Scientist: An arginine on a target loop stands out at this site, pairing with glutamates from the minibinder's second and third helices. The target is an EAL domain-containing protein from Pseudomonas, possibly just one domain of it.

Target: MIELALQKIHHQNGAVLGHEVLARKTTVQGVQGPGVFMAGATDEDWERLDAEVIGLVLARAHELPARGILFINLSPASLLNLLHLSRLCQLVSGLSLSVCFEIPELSPLQGVDLEERLVMIRRHGIAVAIDDYGQDSADSARLKRHAWDFCKIDLPALARSINLDWVIDARDHCTRCGTGLILEKVEQEHLLCEVLLPLTGAARQGFGLSMPFLLPAAALAAS

Starting binder: GFLKIFDKEEFEKILEKLKEAYVKSIKEKGGEEDLEKRIIRLDTYVRLARKNAKQELKQTGDKEEAAELFKEMVLAYAEKNNNPHLKEFVESQ

In silico complex, binder last:
Amino acid sequence: MIELALQKIHHQNGAVLGHEVLARKTTVQGVQGPGVFMAGATDEDWERLDAEVIGLVLARAHELPARGILFINLSPASLLNLLHLSRLCQLVSGLSLSVCFEIPELSPLQGVDLEERLVMIRRHGIAVAIDDYGQDSADSARLKRHAWDFCKIDLPALARSINLDWVIDARDHCTRCGTGLILEKVEQEHLLCEVLLPLTGAARQGFGLSMPFLLPAAALAAS
Amino acid sequence: GFLKIFDKEEFEKILEKLKEAYVKSIKEKGGEEDLEKRIIRLDTYVRLARKNAKQELKQTGDKEEAAELFKEMVLAYAEKNNNPHLKEFVESQ
């Protein structure tokens, strides 16, 4: 059974930007994320997971934070399947909460095909974010070609970088175009001083700032 | 203020004025490339801010507080984008 967890995303000054919606599965080995419980999963399995997460968001909307944006992961499988994507967008468009779909940097669609998907998502009143930017490479063409509402920077990738040129280029583009920057995977705040200099003002999330919390924790504790 | 954002027709008028102010700053700086993308992003963000405000109103019943949330979100956008005409328009409301 899939459960929802929420992880806060906040500005440097502490004001809440929103929450990322995370899928969790409780097993005898503990609470697992999709990286573990979706091992070996087919594209159809990923499509079902995305639909299940959105279905839970719809069913539990009255329990979710009203302020800020809900960031919901969109699998490459759902992005590729146009009919399925259209159905997910229709479901979310009926929601009274603000939603942004997170699209991995390494998703398979590019160029015109990706643009067509992003346009369809936006037509339903859903924002789009490029996720994991810099995790494998910083694809500046992908970032610059499309009108992203947010760019989520992979902080471990930034910390490993030989130089900061790619992140400075991303920052300058995002500032120029009004794309919101989010630092993800902030594990230790003290490492942010040197790494954050080019990203002053970016929103942030990570285990070092706020752990994901299960929804609803009180009902789970009662059983 | 932004009390009229909860009426659909009035909101669309407000959104158009926000776009006009936003574009004005961009053109004064030399008519930047990517103008269409920047307008799309403002449009998306303002609609998200409106959804936040509508949900706040539903949960609290406080229309003035909900409109202030909208104003705060759009003002933050104007500041992050260094867009003085959008900032001035929002502050005047």
């Amino acid at each position: 059974m899939i459960e929802l967890a929420l992880q806060k995303i906040h500005h440097q000054n502490g004001a809440v930007l929103g929450h990322e919606v995370l899928a969790r599965k409780t097993t005898v080995q503990g609470v697992q994320g999709p990286g573990v419980f979706m091992a070996g999963a087919t594209d159809e399995d990923w499509e079902r997971l995305d639909a299940e997460v959105i279905g839970l968001v719809l069913a539990r909307a009255h329990e979710l934070p009203a302020r800020g944006i809900l960031f919901i992961n969109l699998s490459p499988a759902s992005l590729l399947n146009l009919l399925h994507l259209s159905r997910l967008c229709q479901l979310v468009s009926g929601l009274s909460l603000s939603v942004c779909f997170e699209i991995p940097e390494l998703s398979p669609l590019q160029g015109v095909d990706l643009e067509e998907r992003l346009v369809m998502i936006r037509r339903h009143g859903i924002a789009v974010a490029i996720d994991d930017y810099g995790q494998d490479s910083a694809d500046s063409a992908r970032l610059k070609r499309h009108a992203w509402d947010f760019c989520k920077i992979d902080l471990p990738a930034l910390a490993r970088s030989i130089n900061l040129d790619w992140v400075i280029d991303a920052r300058d583009h995002c500032t120029r175009c009004g794309t919101g920057l989010i630092l993800e995977k902030v594990e230790q705040e003290h490492l942010l001083c040197e790494v954050l200099l080019p990203l002053t003002g970016a929103a942030r999330q990570g285990f070092g700032l706020s752990m994901p919390f299960l929804l609803p924790a009180a009902a789970l504790a009662a059983s | 203020g932004f009390l009229k954002i909860f009426d659909k027709e009035e909101f669309e008028k407000i959104l158009e004025k926000l776009k006009e102010a936003y574009v004005k700053s961009i053109k004064e700086k030399g008519g930047e490339e990517d103008l269409e993308k920047r307008i799309i992003r403002l449009d998306t963000y303002v609609r998200l801010a409106r959804k936040n405000a509508k949900q706040e109103l539903k949960q609290t019943g406080d229309k003035e507080e909900a409109a202030e949330l909208f104003k705060e979100m759009v003002l933050a956008y104007a500041e992050k984008n260094n867009n003085p005409h959008l900032k001035e328009f929002v502050e005047s409301q």

Colleague: The structures and binding outcomes here are all predictions, with no measurements behind them.

Scientist: With p.Lys51His, in helix 2, does the binder become less sticky?

Colleague: Yes, it is predicted to be less sticky. Lys51 hydrogen-bonds to the backbone of target Leu95. Histidine may lack the reach, though its placement is uncertain.

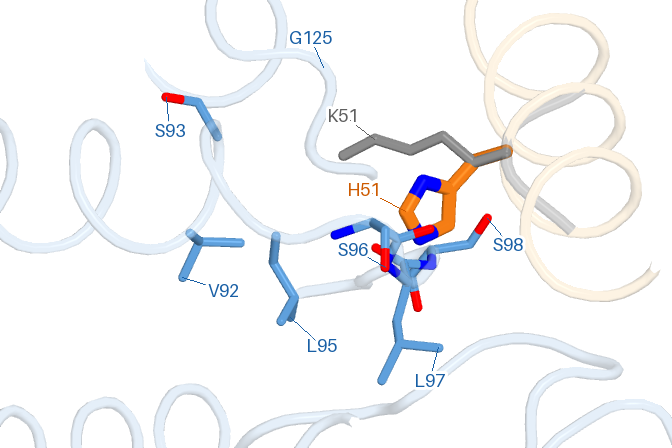
p.Lys51His overlaid on the earlier pose, with the old side chain gray, the new one orange, and target residues including Leu95 blue. Only one of the repeated predictions is pictured each time, with dashes for its possible hydrogen bonds; some don't hold up in repeat predictions, and the text doesn't count them.

Scientist: Is neighbouring p.Asn52Lys bad news for binding?

Colleague: Yes, the prediction is bad news. Asn52 hydrogen-bonds to target Ser98 and the Gly68 backbone. Lysine cannot be placed reliably, but a long, positive side chain may be unwelcome beside target Arg67.

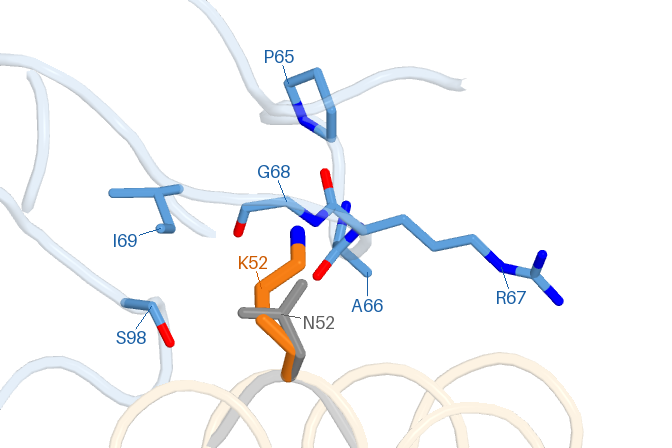
p.Asn52Lys overlaid on the earlier pose, with target Arg67, Gly68 and Ser98.

Scientist: Is the target bound less tightly after p.Gln55Arg, further along helix 2?

Colleague: No, more tightly in the prediction, making this the best design so far. Like glutamine, arginine touches target Ala66 and Leu97 and hydrogen-bonds to Ser96. Its longer side chain also donates hydrogen bonds to the Ala61 and Leu64 backbones, which may help. Binder Asn52 loses contact with target Arg67.

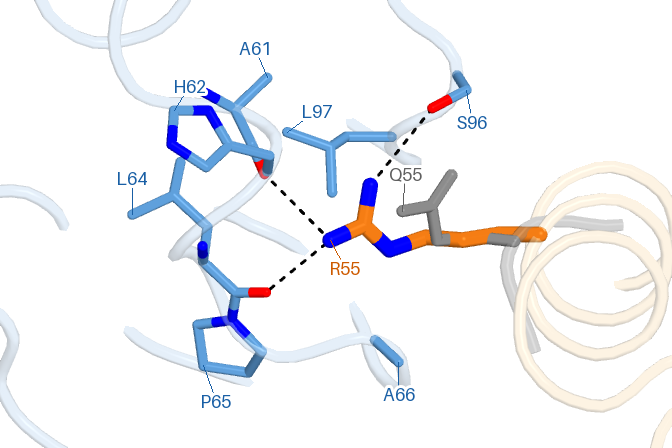
p.Gln55Arg with target Ala61, Leu64 and Ser96.

Scientist: Does p.Thr44Ile, in helix 2, compromise binding relative to that design?

Colleague: Yes, predicted binding is far worse. Thr44 hydrogen-bonds to target Arg122 and rests against Ala127 and Asp149. Isoleucine's position is unresolved, but trading a hydroxyl for greasy bulk probably suits these charged neighbours poorly.

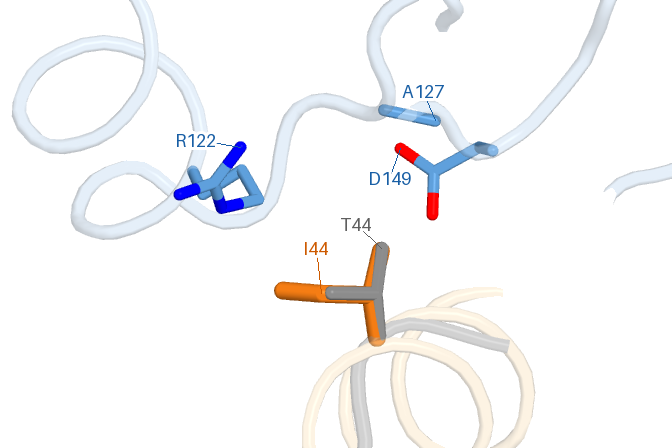
p.Thr44Ile with target Arg122, Ala127 and Asp149.

Scientist: Should I worry about p.Arg55Tyr?

Colleague: Yes, binding is predicted to worsen greatly. Tyrosine has no dependable placement. Its rigid ring may fit badly where flexible arginine lies along target Ala66 and Leu97 and bonds to Ser96.

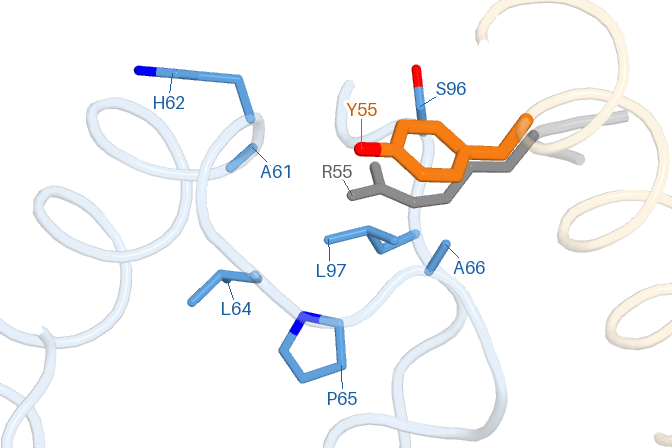
p.Arg55Tyr with target Ala66, Ser96 and Leu97.

Scientist: Does p.Asn81Phe, in helix 3, make the binder less sticky?

Colleague: No, it is predicted to be far stickier, and the mutation is kept. Asparagine's hydrogen bond to the backbone of target Gly178 gives way to a ring lying against Thr175, Gly178 and Thr179. Glycine leaves the backbone accessible, so covering it with a flat ring plausibly helps. Binder Asn52 also regains contact with target Arg67.

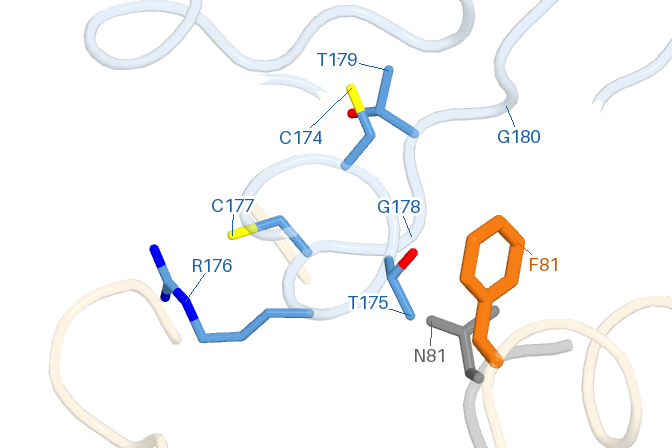
p.Asn81Phe with target Thr175, Gly178 and Thr179.

Scientist: Is p.Arg41Ile, in helix 2, bad news?

Colleague: No, it is good news for predicted binding, and it carries forward. Arginine hydrogen-bonds to target Thr179 and the Trp148 and Cys177 backbones. Isoleucine gives those bonds up and nestles among Ala147, Trp148, Cys177 and Gly178, perhaps avoiding the cost of burying a charge. Other contacts shift too, with binder Lys37 bonding to the backbone of target Lys144, and binder Thr44 to target Arg122.

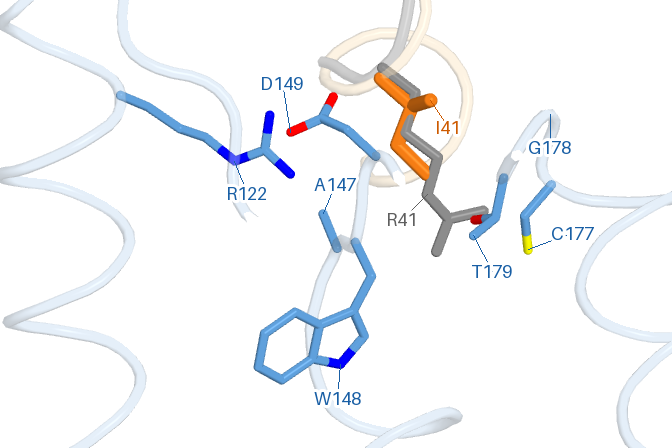
p.Arg41Ile with target Ala147, Trp148 and Cys177.

Scientist: Is the target held less tightly after adjacent p.Ile40Asp?

Colleague: No, about equally tightly in the prediction, so Ile40 stays. Packing against target Arg122 is replaced by a hydrogen bond from the binder's backbone. No salt bridge appears despite the opposite charges.

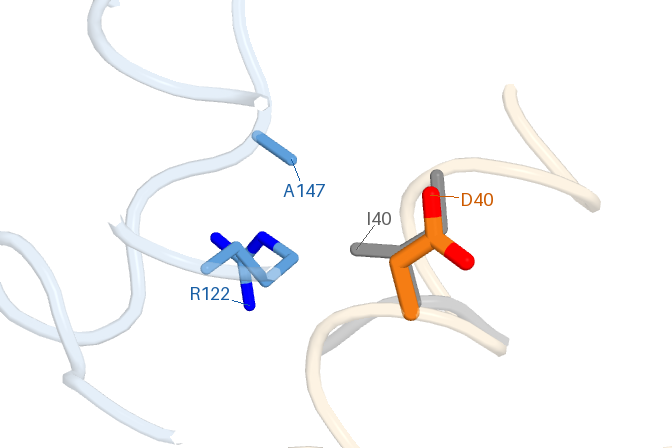
p.Ile40Asp with target Arg122 and Ala147.

Scientist: Does p.Ile41Phe compromise binding against the best design so far?

Colleague: Yes, computed binding is far worse. The ring keeps isoleucine's partners and adds target Arg122, Asp149 and Thr179, while binder Lys37 loses contact with target His146 and Ala147. Its bulk may crowd the site, so touching more need not help.

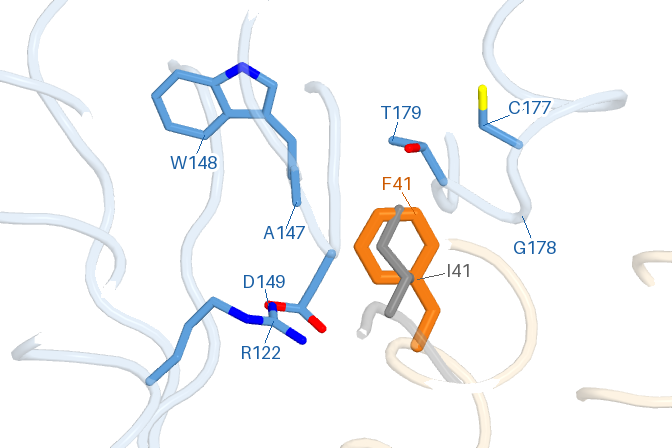
p.Ile41Phe with target Arg122, Trp148 and Asp149.

Scientist: Should I worry about p.Ile40Tyr?

Colleague: No, it seems to leave predicted binding alone, and it is not kept. Tyrosine leans on target Arg122 as isoleucine does, and its backbone adds a hydrogen bond there without evident benefit.

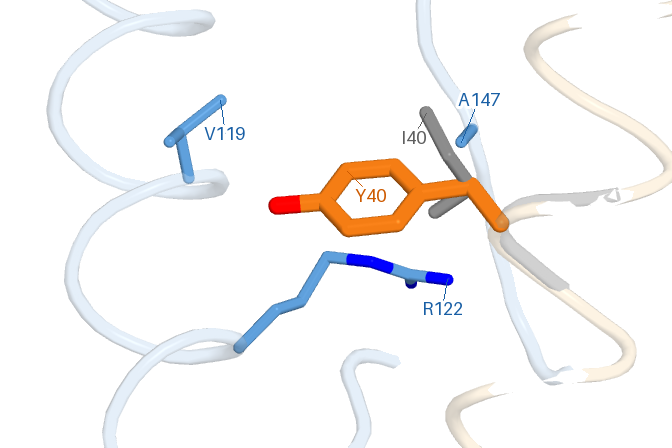
p.Ile40Tyr with target Val119 and Arg122.

Scientist: Is the p.Glu33Ala variant, altered in the loop before helix 2, less sticky?

Colleague: No, it is expected to be about as sticky, so Glu33 remains. Glutamate only grazes target Arg176 and alanine makes no lasting contact, so there is probably little to lose.

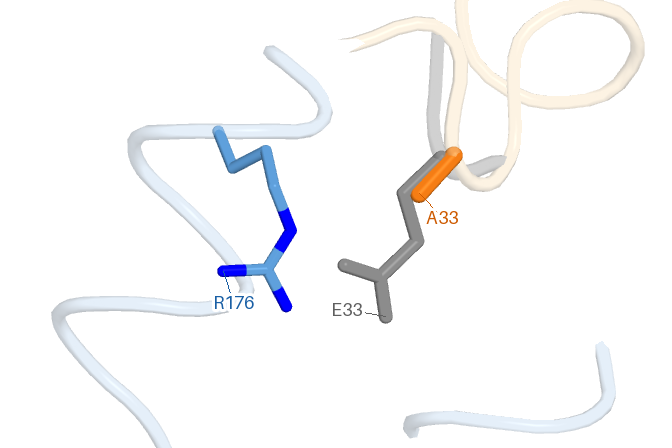
p.Glu33Ala with target Arg176.

Scientist: Is p.Ile41Val bad news?

Colleague: No, the prediction is neither good nor bad, and Ile41 stays. Valine retains contact only with target Gly178, but an unfavourable approach between binder Arg38 and target Arg176 also disappears. A compact, branched side chain seems sufficient.

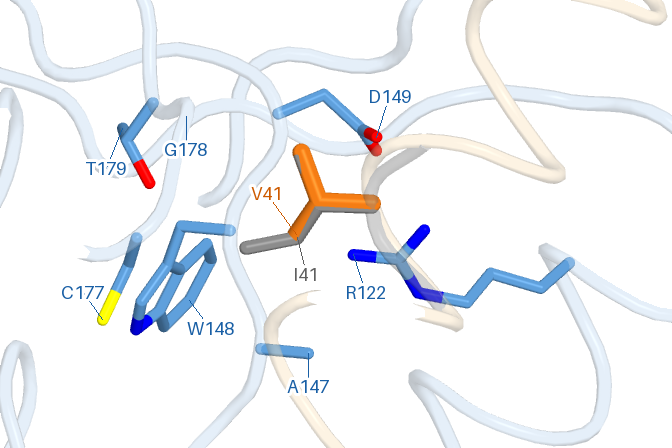
p.Ile41Val with target Trp148, Cys177 and Gly178.

Scientist: Is the target bound less tightly after p.Lys80Leu, in helix 3?

Colleague: No, modelled binding is about as tight, and Lys80 is retained. Lysine hydrogen-bonds to the backbone of target Gly201, which leucine merely brushes, suggesting that the bond adds little.

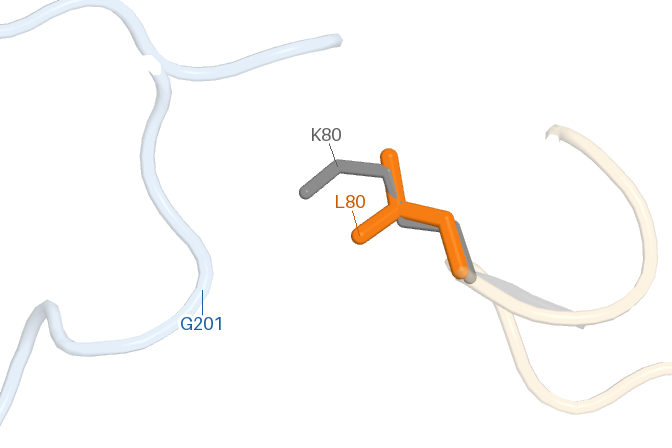
p.Lys80Leu with target Gly201.

Scientist: Does p.Arg55Gln compromise binding?

Colleague: No, it is predicted to roughly match the best design so far, so Arg55 stays. Glutamine keeps the packing and the bond to target Ser96, but loses those to the Ala61, Leu64 and Ala66 backbones. Binder Glu65 also loses its salt bridge to target Arg67. The contacts don't explain why arginine's earlier advantage is absent here.

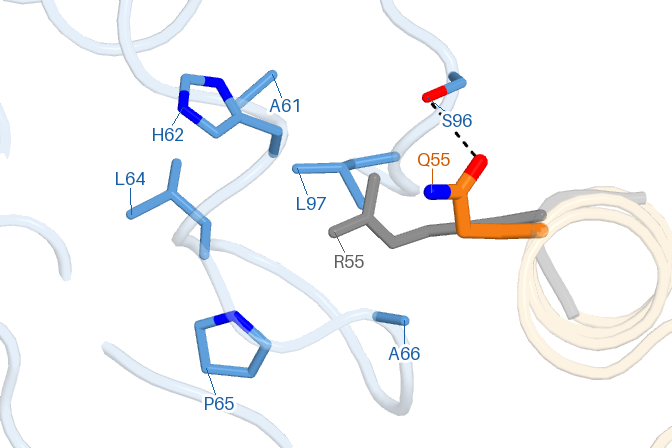
p.Arg55Gln with target Ala61, Leu64, Ala66 and Ser96.

Scientist: Should I worry about p.Arg38Gln, in helix 2?

Colleague: No, predicted binding hardly changes, and Arg38 remains. Glutamine still bonds to the backbone of target Arg176 and touches Cys177. It sheds both the charge repulsion and the packing with Arg176, which may cancel out.

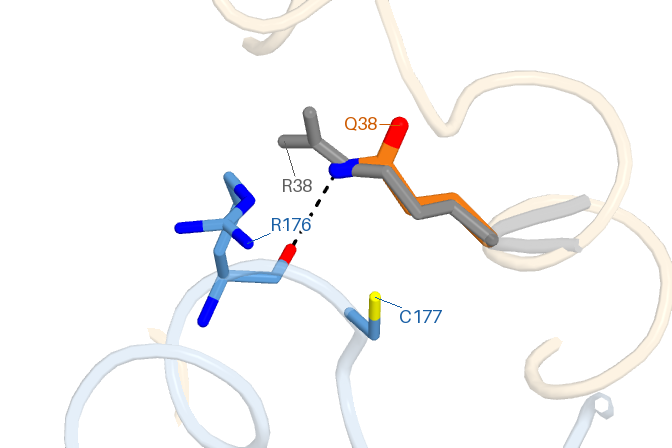
p.Arg38Gln with target Arg176 and Cys177.

Scientist: Which design is best overall?

Colleague: The p.Arg41Ile + p.Gln55Arg + p.Asn81Phe variant is predicted to bind far better than the start, with a confidently modelled interface.

Its sequence: GFLKIFDKEEFEKILEKLKEAYVKSIKEKGGEEDLEKRIIILDTYVRLARKNAKRELKQTGDKEEAAELFKEMVLAYAEKFNNPHLKEFVESQ

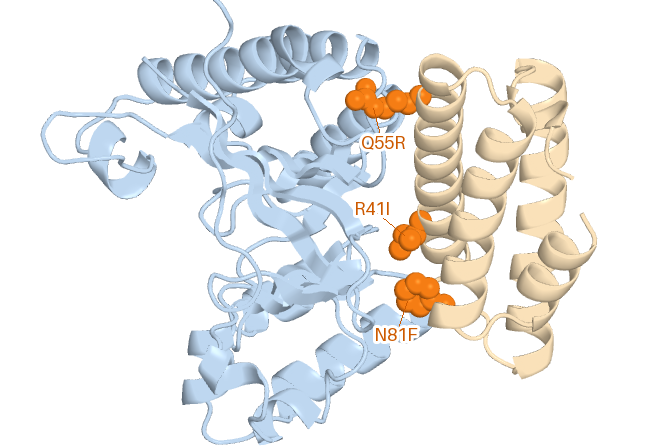
The whole final complex, with the target pale blue, the binder pale orange, and side chains differing from the start as orange spheres.

Scientist: What does this target want from a binder?

Colleague: The predictions favour an interface carried by helix 2, with compact, nonpolar isoleucine or valine at 41, supported from helix 3 by Phe81 lying over target Gly178. They also favour keeping the binder's small polar Thr44 and Asn52, long Lys51, and a flexible hydrogen-bond donor, arginine or glutamine, at 55. Binder Leu48 and the salt bridges from Glu56 and Glu65 belong to the interface too, though no variant mutates them.

Positions 33, 38, 40 and 80 tolerate the substitutions tried. The predictions argue against histidine at 51, lysine at 52 and arginine at 41, and most strongly against isoleucine at 44, phenylalanine at 41 and tyrosine at 55.